Client: What surface does this binder cover on its target?

Consultant: The target, known simply as a conserved protein, offers a mostly helical surface, formed by its N-terminal helix and by helices and loops from much later in the chain. A 66-residue minibinder lies across it using two helices and nearby loops. All structures and binding effects discussed here are computed, not measured.

Client: Here is the target sequence: MKDIKVWLTEKQLKRTAEILKERGYDVFLVENREEAKNIVLKLIPENATVGIGGSITIREIGVIEELEKRGNKVIHHWKEGLSPEEDLEIRRQELISDVFLSSVNALTFSGEIVNMEAIGNRVAAQIFGPKKVIVVVGRNKLVINLETAIWRIKNVVTPLNARRLRLELPCAEEGYCVDCNHPKRICRITTILEAPPARTPFTVILVNEDLGF

And here is the starting binder, our first baseline: QKKTPYGGYTEAELLLIAALEDLKDAAPSPEIYEKGFKSYMRSYYRYAKRVGDEEAARRFLALLRQ

Folding the sequences together gives this model.
């Protein structure tokens, strides 16, 4: 079964990469997180400001420290001691960076990029604001279609994030979506990109390794 | 429909099997596998029909009726 899964994954990643190119994205297909980090460092000029939306994937490839070490101004909100007002202001500043760096929640076989989030800065920056967008996508984010993408996000990704953030939500308690309307729900905004925004260069780095949820 | 080097499974069948294994591995609770089964089956049935995998489509439809 693992040899079959490796074969299928490589085949499907290559197919999806070609479809993304046809939709107008710049696309890189790499084997692991170290290669993904190296491509990100190559694509981002040393004098660029870099906005980073909250992402386990971006932290897992280890690029944040390397960008700061080489002198890039990195704007991110995963810092200790921020007041709620300071956190929100940093999130606003992510939108006006030279390069915005993020993950995605799901990528369909047809090349649709799907995100769902609570505060909105990550999805907004992918839509408009930064001069360039780079997303890093682990192979586990590939799903067959939009219906499966939204289902997986609501039933796997959202409950896991709610548990990680120690939120008292029905999906965290149950371990799957119960279609609640809890006032503190984190599944507030769903976006679907069918193509890159018309005036924003948009790079997708597909990684043949599991990253994030 | 195109058979694979892995015996009596078509590509659409292998994709579903891999997706269900990934769901099982990622799931925050075991109930999600049962909850997701019909949803995934419906999506993979539609895919099988779209790509002309008649055998996979027939098998997925039979499983949905159970």

What does D22K do?

Consultant: D22, in the binder's first helix, forms a salt bridge with target K5. The design ranks lower. It has no reliably predicted placement on the target, but a likely explanation is that lysine turns an attraction into repulsion between positive charges.

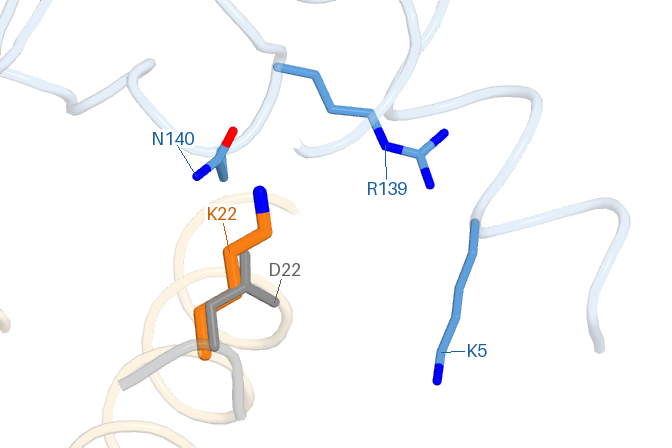
D22K is shown near target K5, R139 and N140, with the old side chain gray, the new one orange and target residues blue. The close-ups each come from a single predicted structure, whose polar contacts are dashed; some don't hold up in repeat predictions, and the text doesn't count them.

Client: How about Y6F/E11D/K35A?

Consultant: Binder Y6, in a loop, rests against target D3, I4 and W7. E11 in the first helix pairs with target K11 and R15, and K35 in the second touches target W151. Predicted affinity falls, and the binder's position becomes uncertain. The shorter aspartate may reach its partners poorly, though the lost hydroxyl or lysine could also matter.

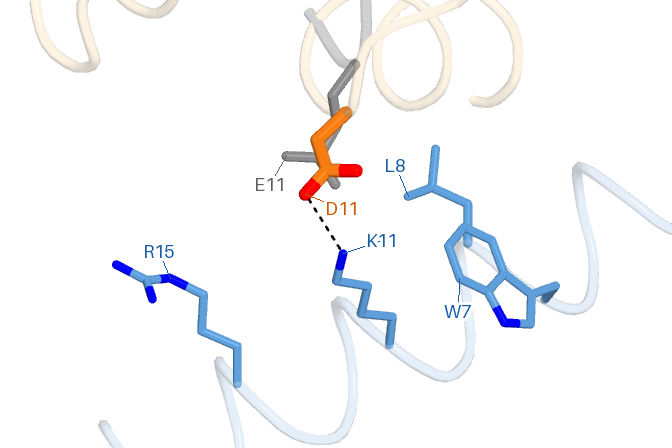
E11D is shown with target W7, L8, K11 and R15.

Client: And L15I/S29V?

Consultant: L15 in the first helix lies against target L8 and F109, while S29, in the loop between the helices, only grazes target E174, G175 and Y176. This is a poorer predicted binder, with no dependable arrangement to inspect. Both new side chains branch close to the backbone and may fit awkwardly, but their effects cannot be separated.

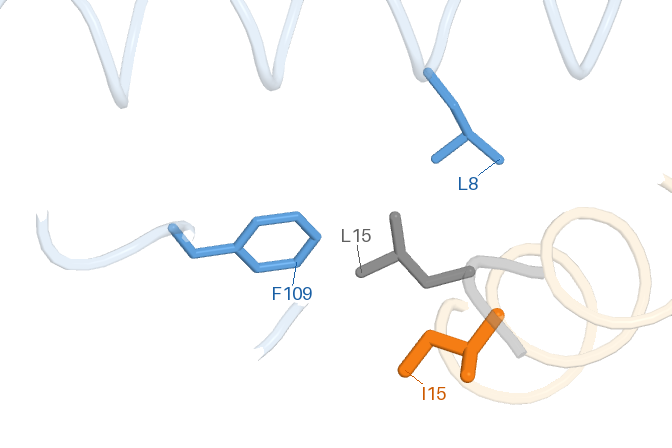
L15I is overlaid on the earlier design's placement, beside target L8 and F109.

Client: What happens with E11F alone?

Consultant: It replaces the glutamate that bridges to target K11 and R15. The design is predicted to bind more weakly. Its contacts are unresolved, but phenylalanine cannot form salt bridges, which suggests that this positive patch prefers an acidic partner.

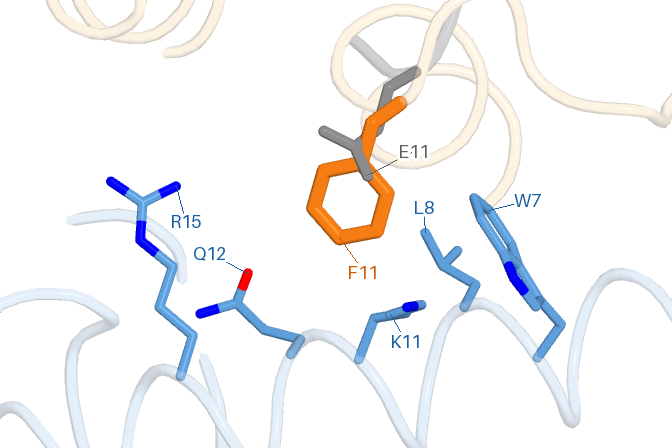
E11F appears among target W7, L8, K11, Q12 and R15.

Client: How does I32A/G36V fare?

Consultant: Both sit in the second helix, where I32 contacts target W151, N155 and Y176, and G36 just brushes W151. The pair is inferior by the score, and no trustworthy placement emerges. Valine might crowd the tryptophan, or alanine might give up contact without offering anything in return.

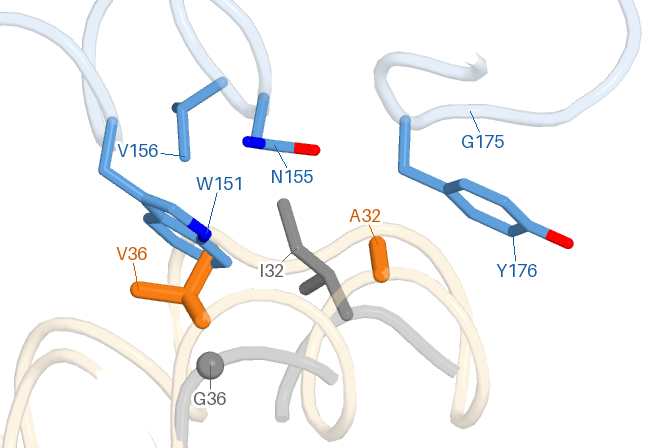
I32A/G36V is overlaid on the earlier design's placement, with target W151, N155, V156, G175 and Y176.

Client: What about I32T/Y44E?

Consultant: I32 again starts against target W151, N155 and Y176, and Y44, farther along that helix, covers target I144. This design ranks far lower, with its position on the target unsettled. Putting a charge against a nonpolar isoleucine is a plausible cost, although threonine may contribute. The starting binder remains the baseline.

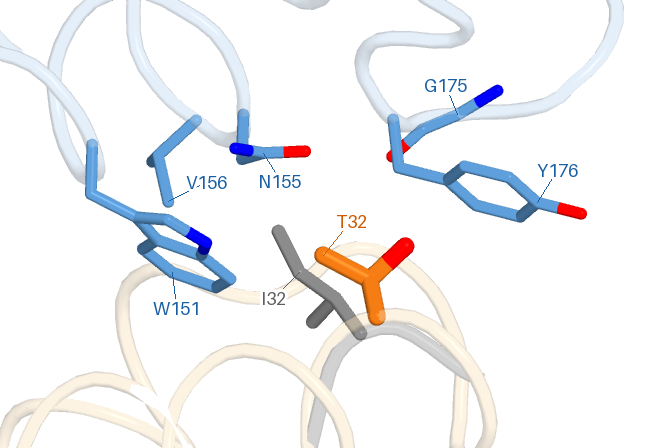
I32T is overlaid on the earlier design's placement, near target W151, N155, V156, G175 and Y176.

Client: What comes of S39I/Y47M?

Consultant: In the second helix, S39 touches target W151 and Y47 touches target I144. Predicted affinity rises sharply, and this becomes the baseline. I39 lies against target E147 and W151, while M47 reaches F109 as well as I144. Better nonpolar contact is the likely reason, though neither substitution can take the credit alone.

Elsewhere, binder P28 meets target P159, and binder S29 hydrogen-bonds to the backbone of target G175. Binder D22 switches from target K5 to R152, and binder L15 leaves F109.

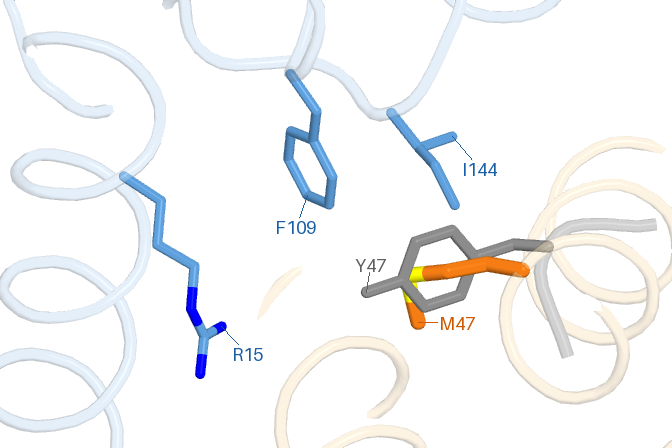
Y47M is shown with target R15, F109 and I144.

Client: And I32S on that baseline?

Consultant: It removes the isoleucine lying against target W151, N155 and Y176. The design ranks higher, so S32 is carried forward. The serine hydrogen-bonds to the backbone of N155. Binder P28 also gains contact with N155, binder D22 returns to target K5, and binder I39 loses touch with target E147.

A small side chain that satisfies a backbone group seems to suit this spot better than bulk. Alanine cannot make that bond. Threonine could, but it is branched and came paired with Y44E.

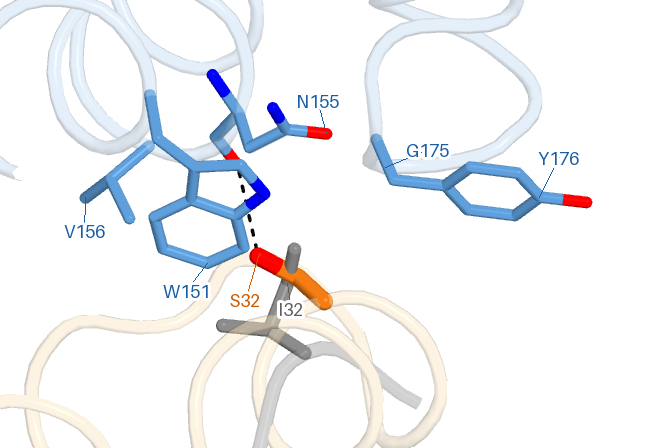
I32S is shown with target W151, N155, V156, G175 and Y176.

Client: What does V51I do?

Consultant: V51, in the second helix, has no persistent contact with the target. The ranking is about the same, and the baseline stays. Isoleucine finds no partner either, which probably explains the result, although binder L14 picks up target I4.

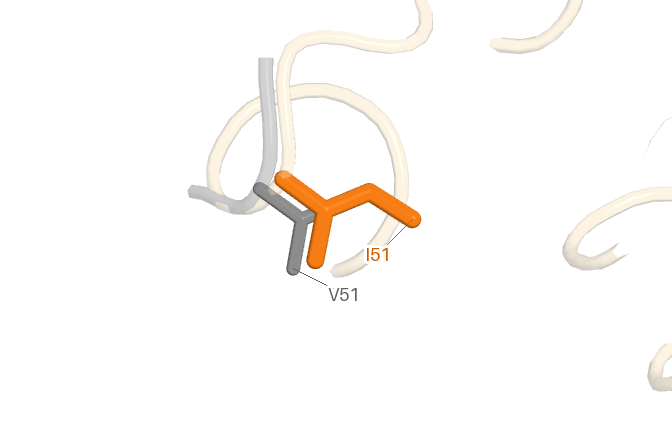
V51I is shown with no target residue close enough to draw.

Client: And K49R?

Consultant: K49, on the same helix, also lacks a regular target partner. Predicted affinity is essentially unchanged, so the substitution is not kept. Arginine preserves the charge and likewise makes no lasting contact. Binder L14 again meets target I4, without evident benefit.

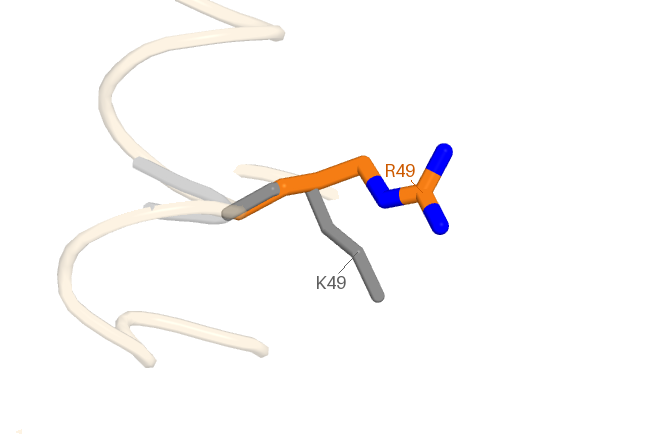
K49R is shown with no target residue within drawing distance.

Client: How does L16A/A18V/V51I fare?

Consultant: In the first helix, A18 skims target K5 and L8, while L16, like V51 in the second, has no consistent target contact. This is a better predicted binder, and all three substitutions enter the baseline.

V18 now sits snugly against K5 and L8, while A16 and I51 stay out of the interface. Binder L14 gains target I4, but binder P28 loses target N155, and binder R42 loses a salt bridge to target E147. Valine filling a small gap is a reasonable guess, since V51I alone changes little, but its effect is not separated from that of L16A.

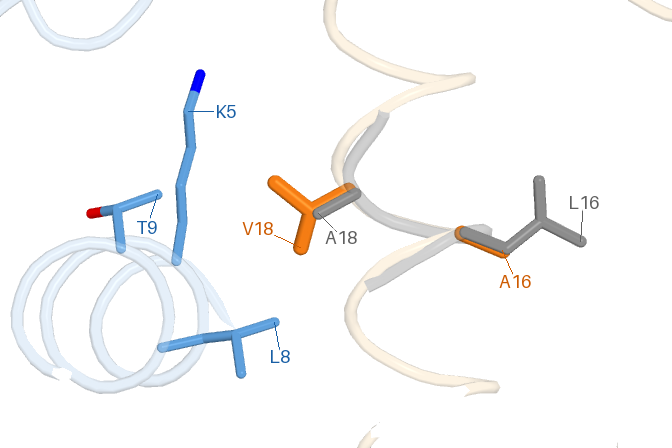
A18V and L16A are shown with target K5, L8 and T9.

Client: What about L14A?

Consultant: L14, in the first helix, leans on target I4. The design ranks about level with the baseline, which keeps its leucine. Alanine only grazes target L8, while the binder's P28 and R42 regain target N155 and E147, respectively. Either the leucine contributes little or those contacts compensate.

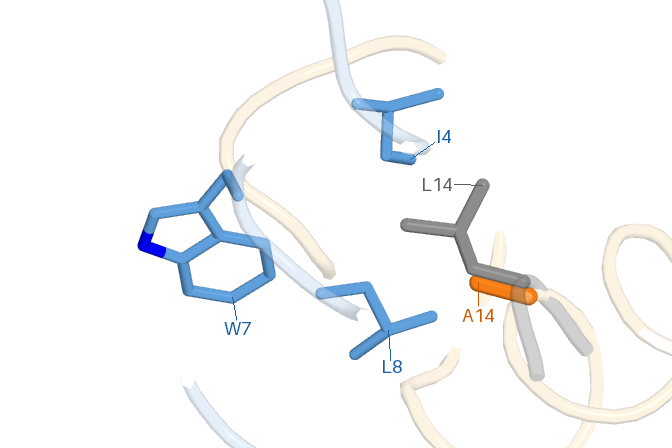
L14A is shown beside target I4, W7 and L8.

Client: What happens with S29H/M47Y?

Consultant: Binder S29 nestles against target G175 and bonds to its backbone, and binder M47 touches target I144. The design is predicted to bind more weakly and is set aside. H29 bonds to the backbone of target E174 instead and contacts Y176, while Y47 still meets I144. Despite some new contacts elsewhere, binder P28 loses target V156, P159 and L160. Histidine may displace the loop, though restoring tyrosine could also carry a cost.

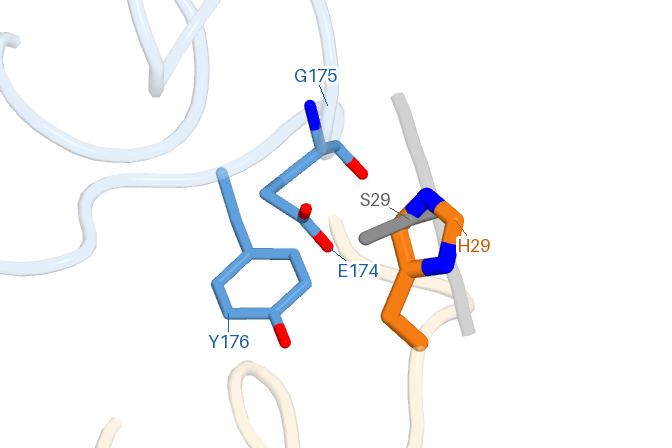
S29H is shown with target E174, G175 and Y176.

Client: And L23F/E31R/K35E?

Consultant: L23 in the first helix touches target W151, while E31 and K35 in the second both rest on target Y176 in this baseline. Predicted affinity falls steeply, so the baseline stands. F23 and E35 contact W151, but R31 has no stable partner. Binder P28 loses target P159 and its backbone hydrogen bond to target R163. Uncovering Y176 and shifting the loop may explain the drop, but no single substitution can be blamed.

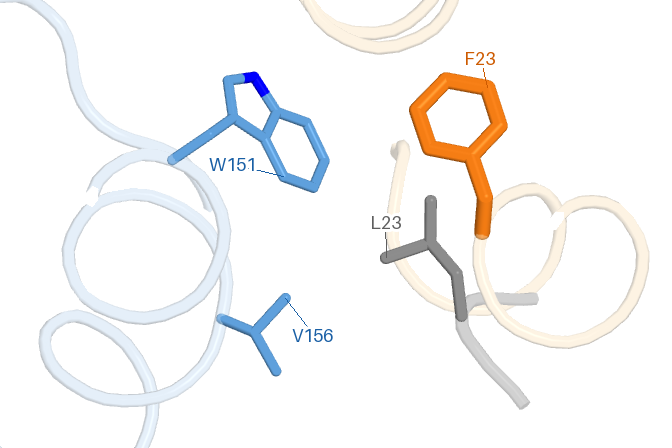
L23F is shown beside target W151 and V156.

Client: What does S29N do?

Consultant: It replaces the loop serine bonded to the backbone of target G175. The design ranks far lower and is not kept. Asparagine bonds to the backbone of target E174, and binder E31 gains a hydrogen bond to target Y176, yet binder P28 again loses target P159 and R163. As with histidine, a larger residue seems to find another partner at the expense of the neighboring proline's fit.

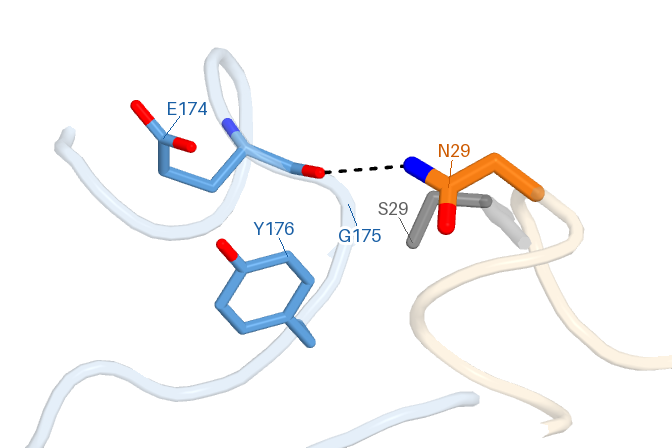
S29N is shown with target E174, G175 and Y176.

Client: Which design is best overall?

Consultant: The one carrying L16A/A18V/I32S/S39I/Y47M/V51I. It ranks far higher than the start, and its interface is predicted with confidence.

Its sequence is: QKKTPYGGYTEAELLAIVALEDLKDAAPSPESYEKGFKIYMRSYYRMAKRIGDEEAARRFLALLRQ

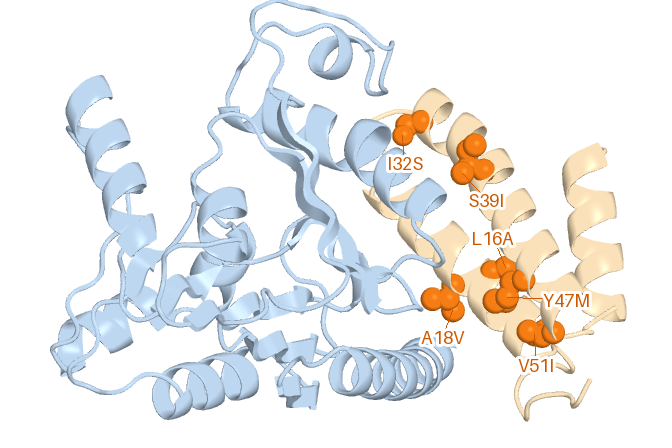
The whole final complex is shown with the target pale blue, the binder pale orange and side chains that differ from the start as orange spheres.

Client: So what does this target want from a binder?

Consultant: Along the target's N-terminal helix, the predictions favor acidic binder residues, with E11 facing K11 and R15, and D22 facing K5. Between them, nonpolar L15 and V18 cover target L8, while binder position 14 tolerates alanine.

Around target W151 and I144, they favor nonpolar or aromatic side chains at binder positions 23, 39, 40, 44 and 47, though none is tested alone. Binder S43 and R46 add polar contacts whose importance is also untested.

In and beside the binder's central loop, they favor small serines at 29 and 32 that bond to the target's backbone, with P28 seated against target V156, P159 and L160 and bonded to R163.

They weigh against removing the acids at 11 and 22 or enlarging residue 29 and, less certainly, against a charge at 44 or reversed charges at 31 and 35. Conservative substitutions away from the interface, at 49 and 51, offer little predicted gain on their own.